Designing a minibinder against a Dactylonectria thioesterase superfamily protein

The target is a thioesterase superfamily protein from Dactylonectria: MESPNDDLQYFSRIPWCRAHLEEPGAITTVSPSCKAKDTAEDELFARTLRTTNTIRAFVAIYRLPESPQQEIIRDFKYLISLQQGLSGYPGVCHGGIVATVLDEVLGIPFLFNQMHNNLLDGAHMTGELTVKYLRPVPLRCSLLCRVSIVRSEGRKYFVNGHIEDENGDVLAKGESIYISLKPKL

The starting minibinder is: VDESLVFVYNAKGDLLAIYLFEDGNLVLSQRKPPSWLYDYFARLYSDADVITIIFPDDDGSDDDFRALVASLSIYLRALYRFRRRRRRR

A model of the two together, with the target as the first chain:
Amino acid sequence: MESPNDDLQYFSRIPWCRAHLEEPGAITTVSPSCKAKDTAEDELFARTLRTTNTIRAFVAIYRLPESPQQEIIRDFKYLISLQQGLSGYPGVCHGGIVATVLDEVLGIPFLFNQMHNNLLDGAHMTGELTVKYLRPVPLRCSLLCRVSIVRSEGRKYFVNGHIEDENGDVLAKGESIYISLKPKL
Amino acid sequence: VDESLVFVYNAKGDLLAIYLFEDGNLVLSQRKPPSWLYDYFARLYSDADVITIIFPDDDGSDDDFRALVASLSIYLRALYRFRRRRRRR
Repeated sequence: MESPNDDLQYFSRIPWCRAHLEEPGAITTVSPSCKAKDTAEDELFARTLRTTNTIRAFVAIYRLPESPQQEIIRDFKYLISLQQGLSGYPGVCHGGIVATVLDEVLGIPFLFNQMHNNLLDGAHMTGELTVKYLRPVPLRCSLLCRVSIVRSEGRKYFVNGHIEDENGDVLAKGESIYISLKPKL
Repeated sequence: VDESLVFVYNAKGDLLAIYLFEDGNLVLSQRKPPSWLYDYFARLYSDADVITIIFPDDDGSDDDFRALVASLSIYLRALYRFRRRRRRR
């Protein structure tokens, strides 16, 4: 069962989500990981988990800096709709799916930067991911993820984020280290 | 994939919004962009058809933009289906 091609419209019908989509200057876009590729890249988020009963809709929200080719985009938001097919306990998102979502939203910033600049070129692979489960993550709802590239040390990039509900209560946190496979010149 | 990149201006020439449609579906939206983003997005999506919309008065309301997007979605989905039928013949 496939998800309709309406992710932005889906969230625009939910007032608290629409407020994030319509922030002046913010770019909102369907997540690149939700686009199926001929190479089978992104099959997990573009096909396996992209159904009306799993991840119904998934968009990214970010702002370009004044000099996008000279500055890294550090701060990202995501709206994600989690449905009943993702249950661990009834009505609660499976903890493995929570970790999978966090891994995805923490890694997408490199793709968006690569669209706009050469500062984060090359593959970046997860070196570490720590997940803290603070409250049950509900299903049949929309949630907000906030993600930041916090700092870098050589080839290591530290990316942190969390999942919060519509009231701003933090449900889960992710702390990650990504390793650039492209040597610094 | 049929990309349509939409720029919305007021009558004074101020850029009010940028939208990207793929196969008639809205996939990117930006309200109140900086004006320099016109050239930037035109280059980034250079294969897209470009559509310019001009509001005849000032900036338009949030409802005006929502109505515009709804109308564009209907129009571009119809255009996409028409082009696919022609390509199959």

Every structure and binding outcome described here is predicted by computation, and none is measured.

In trial 1, when methionine is introduced in place of the binder's Val1, the predicted complex is essentially no different. Neither side chain keeps contact with the target from this terminal loop position, and the starting design remains the parent.

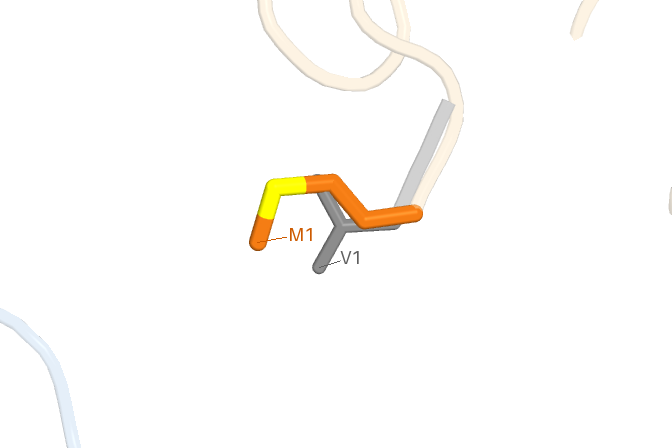
Methionine (orange) in place of Val1 (gray), with no target residue, blue in other close-ups, near enough to draw. Here and below, any dashes link polar atoms that lie close in one sampled model; the text counts only contacts that most of the models share.

Trial 2 puts leucine in place of Val27, and the swap severely impairs predicted binding. Valine sits in the binder's third strand, hydrogen bonding through its backbone to target Thr29 and Val30. With leucine, the binder cannot be placed reliably. Leucine offers the same backbone groups, so the strand may depend on valine's smaller, strand-favoring side chain.

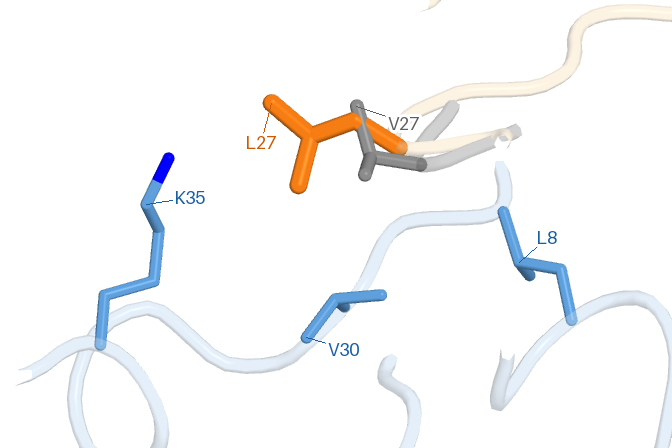
Leucine in place of Val27, with target Leu8, Val30 and Lys35.

Trial 3 combines tyrosine in place of Leu26 with methionine in place of Phe41. All told, the variant is predicted to bind far more weakly. In the parent, Leu26 on the third strand rests against target Leu8, and Phe41 on the first helix against target Ile27. No dependable complex emerges, and disturbing either hydrophobic contact could be responsible.

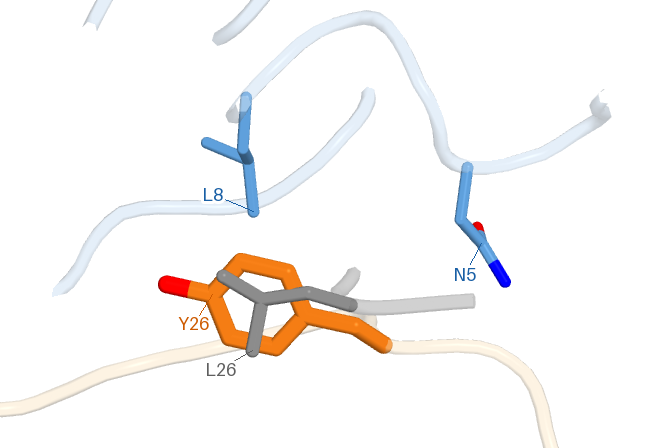
Tyrosine in place of Leu26, with target Asn5 and Leu8.

In trial 4, phenylalanine in place of Leu44 leaves the modelled hold on the target much looser. This first-helix leucine only grazes target Met115 and His116, yet the variant has no well-defined binding position. There may be too little room for a rigid ring.

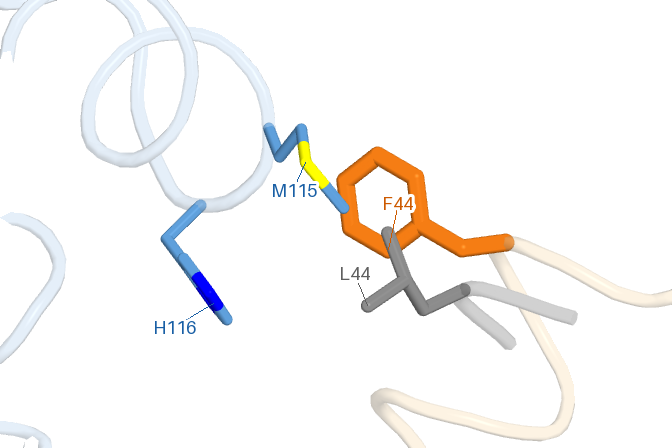
Phenylalanine in place of Leu44, with target Met115 and His116.

The short version for trial 5, serine in place of Tyr40: little or no predicted change. From the first helix, tyrosine lies against target Leu64, Pro68 and His116 and hydrogen bonds to that histidine. Serine gives all this up, while binder Leu37 moves onto target Leu64, which may compensate. The parent keeps tyrosine.

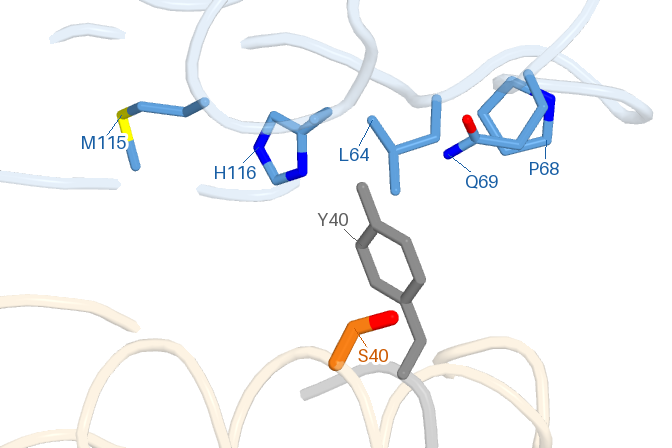
Serine in place of Tyr40, with target Leu64, Pro68 and His116.

In trial 6, when glutamate goes in place of Arg66 and alanine in place of Ile74, the predicted complex is tighter. Both sit in the binder's second helix. Arg66 forms a salt bridge with target Glu22 but lies near the positive target Arg18, which glutamate lightly brushes. Position 74 has no lasting contact either way, and binder Leu26 gains contact with target Gln9. Relief of charge repulsion is plausible, but neither swap is tested alone. Both carry forward.

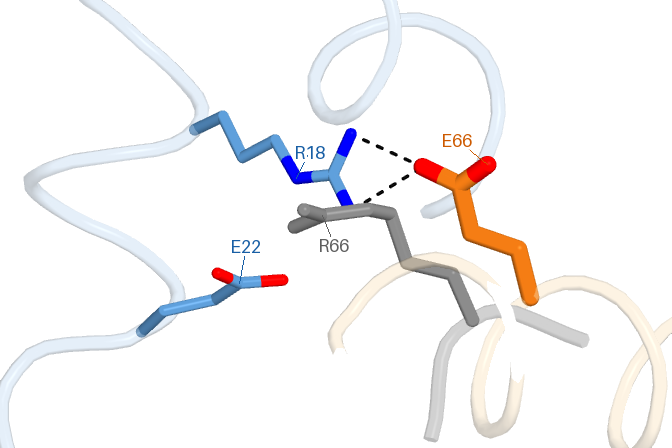
Glutamate in place of Arg66, with target Arg18 and Glu22.

Swapped into this new parent in trial 7, arginine in place of Leu28 sharply impairs computed binding. The third-strand leucine nestles against target Ile27 and Thr29, whereas the arginine variant finds no convincing fit. Burying a long, charged side chain there is probably costly.

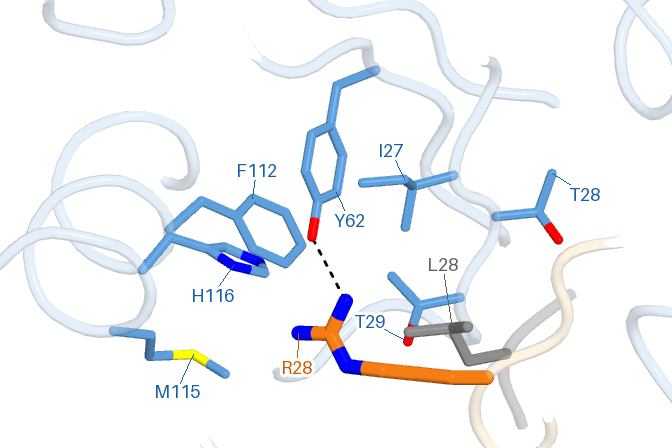
Arginine in place of Leu28, with target residues including Ile27, Thr29 and Phe112.

Trial 8 has phenylalanine in place of Arg31 and glutamate in place of Asp59. Overall, it is expected to bind far more weakly. Arg31, ending the third strand, makes a salt bridge to target Glu22 and a backbone hydrogen bond to target Gly25; the binder's loop residue Asp59 has no regular partner. The variant's placement is too uncertain to show which swap does the harm.

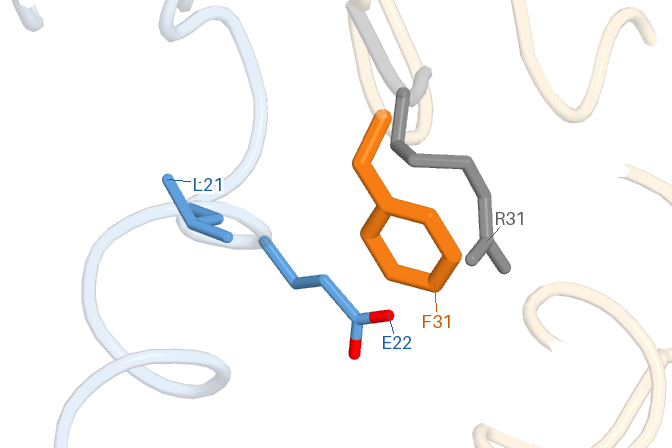
Phenylalanine in place of Arg31, with target Leu21 and Glu22.

In trial 9, glutamine in place of Tyr40 leaves the predicted hold far looser than the parent's. Glutamine still hydrogen bonds to target His116 but loses the ring's packing, and binder Glu66 ends up near the similarly charged target Glu22. Since serine is tolerated in the earlier parent, losing the ring does not by itself explain the drop.

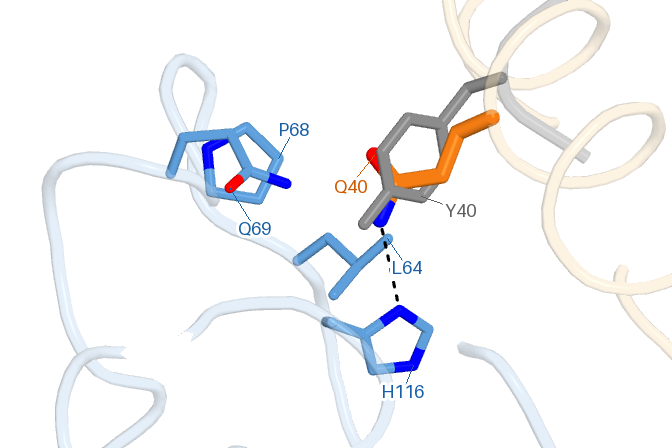
Glutamine in place of Tyr40, with target Leu64, Pro68, Gln69 and His116.

In short, trial 10, threonine in place of Ser29, is predicted to bind much worse. Ser29 pairs its backbone with target Thr28 in the middle of the binder's third strand. Threonine yields no trustworthy arrangement, perhaps because its extra methyl group crowds the paired strands.

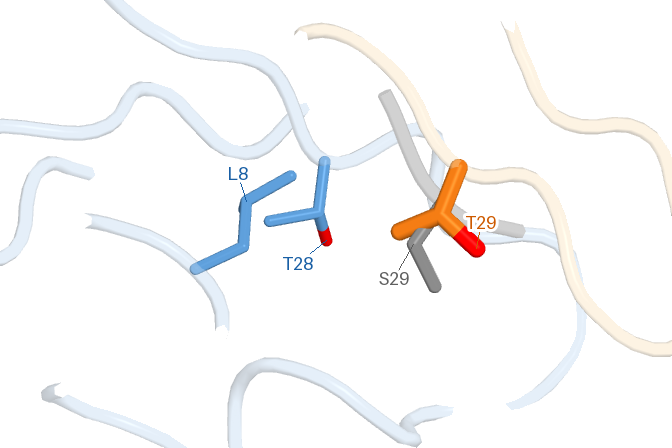
Threonine in place of Ser29, with target Leu8 and Thr28.

When trial 11 introduces threonine in place of Leu28 and leucine in place of Phe41, the modelled complex is far weaker. Both original residues press against target Ile27, and without them the binder's position becomes uncertain. The smaller pair may cover that isoleucine poorly, though this trial cannot separate their effects.

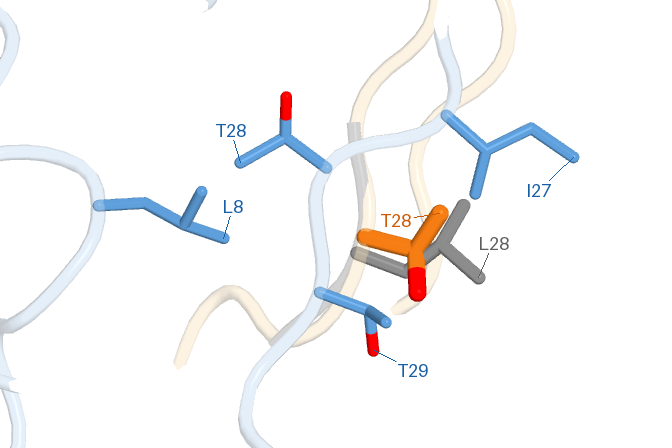
Threonine in place of Leu28, overlaid on the parent's pose, with target Leu8, Ile27, Thr28 and Thr29.

Swapped into the parent in trial 12, tryptophan in place of Arg31 boosts predicted binding. The backbone bond to target Gly25 survives, and the salt bridge with target Glu22 gives way to packing against that residue. A broad ring covering the glutamate's carbon atoms may be worth more than a charge pair competing with water. Trp31 carries forward.

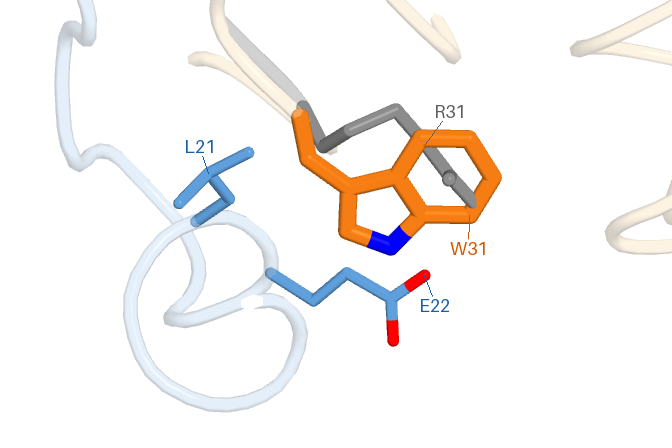
Tryptophan in place of Arg31, with target Leu21 and Glu22.

Trial 13 puts histidine in place of Trp36, in the loop before the first helix. All told, the variant is predicted to bind far more strongly. Tryptophan leans on target Glu66 and Pro68, whereas histidine hydrogen bonds to the backbone of that glutamate. Binder Leu37 now reaches target Leu64 and Pro68, and binder Trp31 adds a backbone bond with target Ala26, although some contacts along the strand fade. The smaller, polar ring seems to let the loop settle better. His36 joins the parent.

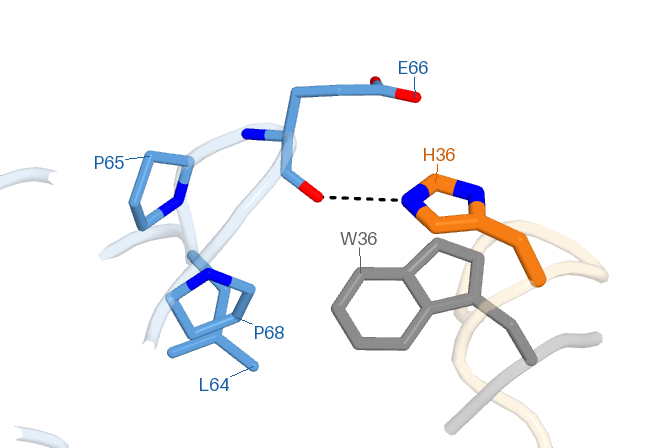
Histidine in place of Trp36, with target Leu64, Pro65, Glu66 and Pro68.

In trial 14, threonine in place of Leu28, now alone, leaves the computed hold much looser. Threonine touches target Thr29 and hydrogen bonds to it, but no longer reaches target Ile27. Together with the arginine result, this suggests that the position needs hydrophobic coverage more than a polar partner.

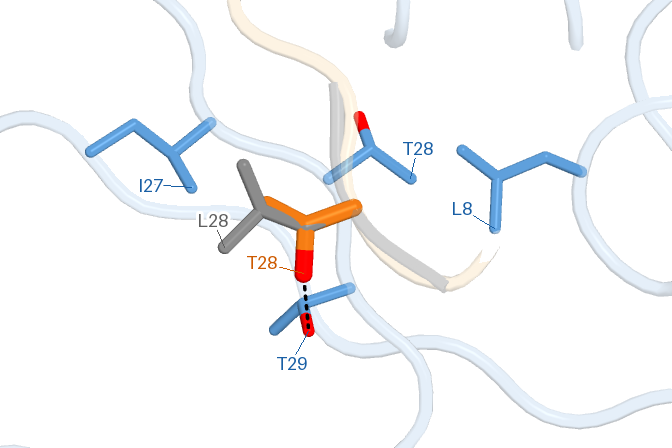
Threonine in place of Leu28, with target Leu8, Ile27, Thr28 and Thr29.

The short version for trial 15, alanine in place of Pro33: much worse predicted binding. This loop proline only skims target Gly25, and alanine makes no consistent contact. Yet binder Lys32 loses its backbone bond to Gly25, and binder Leu37 and Phe41 leave target Pro68 and Ile27, respectively. Proline's rigidity probably positions its neighbors.

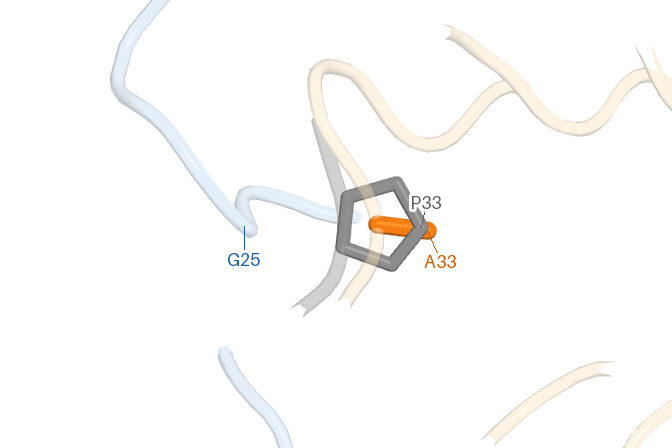
Alanine in place of Pro33, with target Gly25.

When trial 16 introduces glutamine in place of Tyr40 in the current parent, the predicted complex is weaker. Glutamine keeps contact with target Leu64 but loses Pro68 and His116. The penalty is smaller than in trial 9, suggesting that the surroundings affect what this position tolerates.

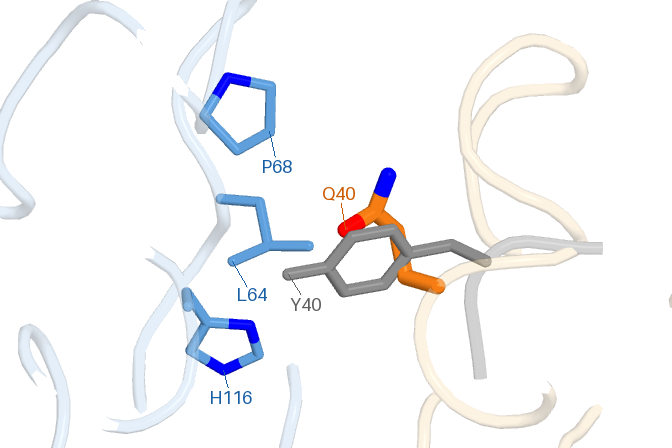
Glutamine in place of Tyr40, with target Leu64, Pro68 and His116.

Trial 17 restores tryptophan in place of His36 and arginine in place of the binder's Glu66, which greatly impairs modelled binding. Tryptophan returns to its old packing, the hydrogen bond to target Glu66 disappears, and binder Leu37 leaves target Leu64 and Pro68. Where glutamate brushed target Arg13, arginine again approaches target Arg18. Trial 13 suggests that position 36 explains much of the loss; the arginine's share is unknown.

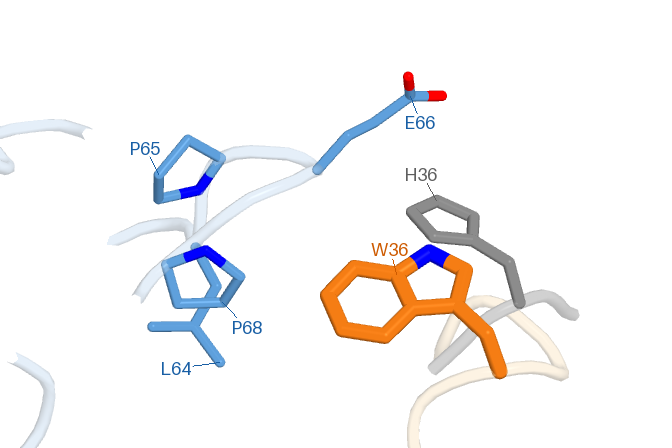
Tryptophan in place of His36, with target Leu64, Pro65, Glu66 and Pro68.

Trial 18 puts phenylalanine in place of Trp31. On balance, the variant is expected to bind more weakly. It preserves the contact with target Glu22 and the backbone bonds to target Gly25 and Ala26, but binder Leu37, Phe41 and Asp62 lose their packing against target Pro68, Ile27 and Arg18, respectively. The larger ring may seat the whole binder better.

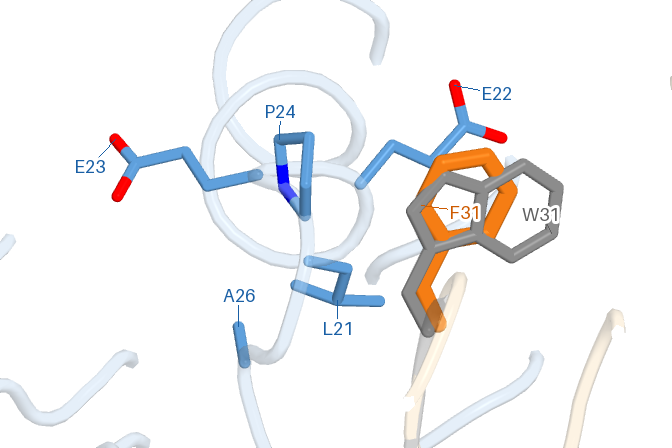
Phenylalanine in place of Trp31, with target residues including Leu21, Glu22 and Ala26.

The best design is that of trial 13, carrying Trp31, His36, Glu66 and Ala74, and it is predicted to bind far better than the start: VDESLVFVYNAKGDLLAIYLFEDGNLVLSQWKPPSHLYDYFARLYSDADVITIIFPDDDGSDDDFEALVASLSAYLRALYRFRRRRRRR

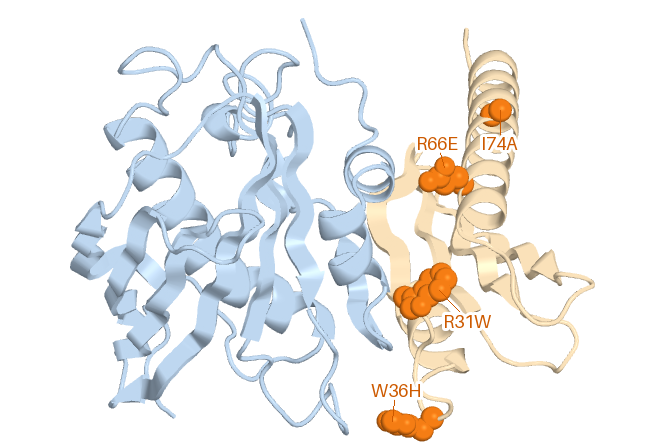
The final complex, with the target pale blue, the binder pale orange and side chains that differ from the start as orange spheres.

The predictions favor a binder whose third strand pairs with the target backbone from Gly25 to Val30. On that strand they prefer compact Val27 and Ser29, hydrophobic Leu28 against target Ile27, and tryptophan at 31 over arginine or phenylalanine. Binder Leu26 and Phe41 add hydrophobic contacts, though neither is tested alone. In the following loop they favor rigid Pro33 and hydrogen-bonding His36, with Leu37 against target Leu64 and Pro68. Binder Glu66 and Ala74 are supported only as a pair.

The swaps to avoid, by these predictions, are extra bulk at binder positions 27, 29 and 44, polar or charged residues at 28, alanine at 33 and tryptophan at 36. At position 40 tyrosine is the safer choice, since serine is tolerated in the starting design but glutamine is disfavored in both parents that receive it.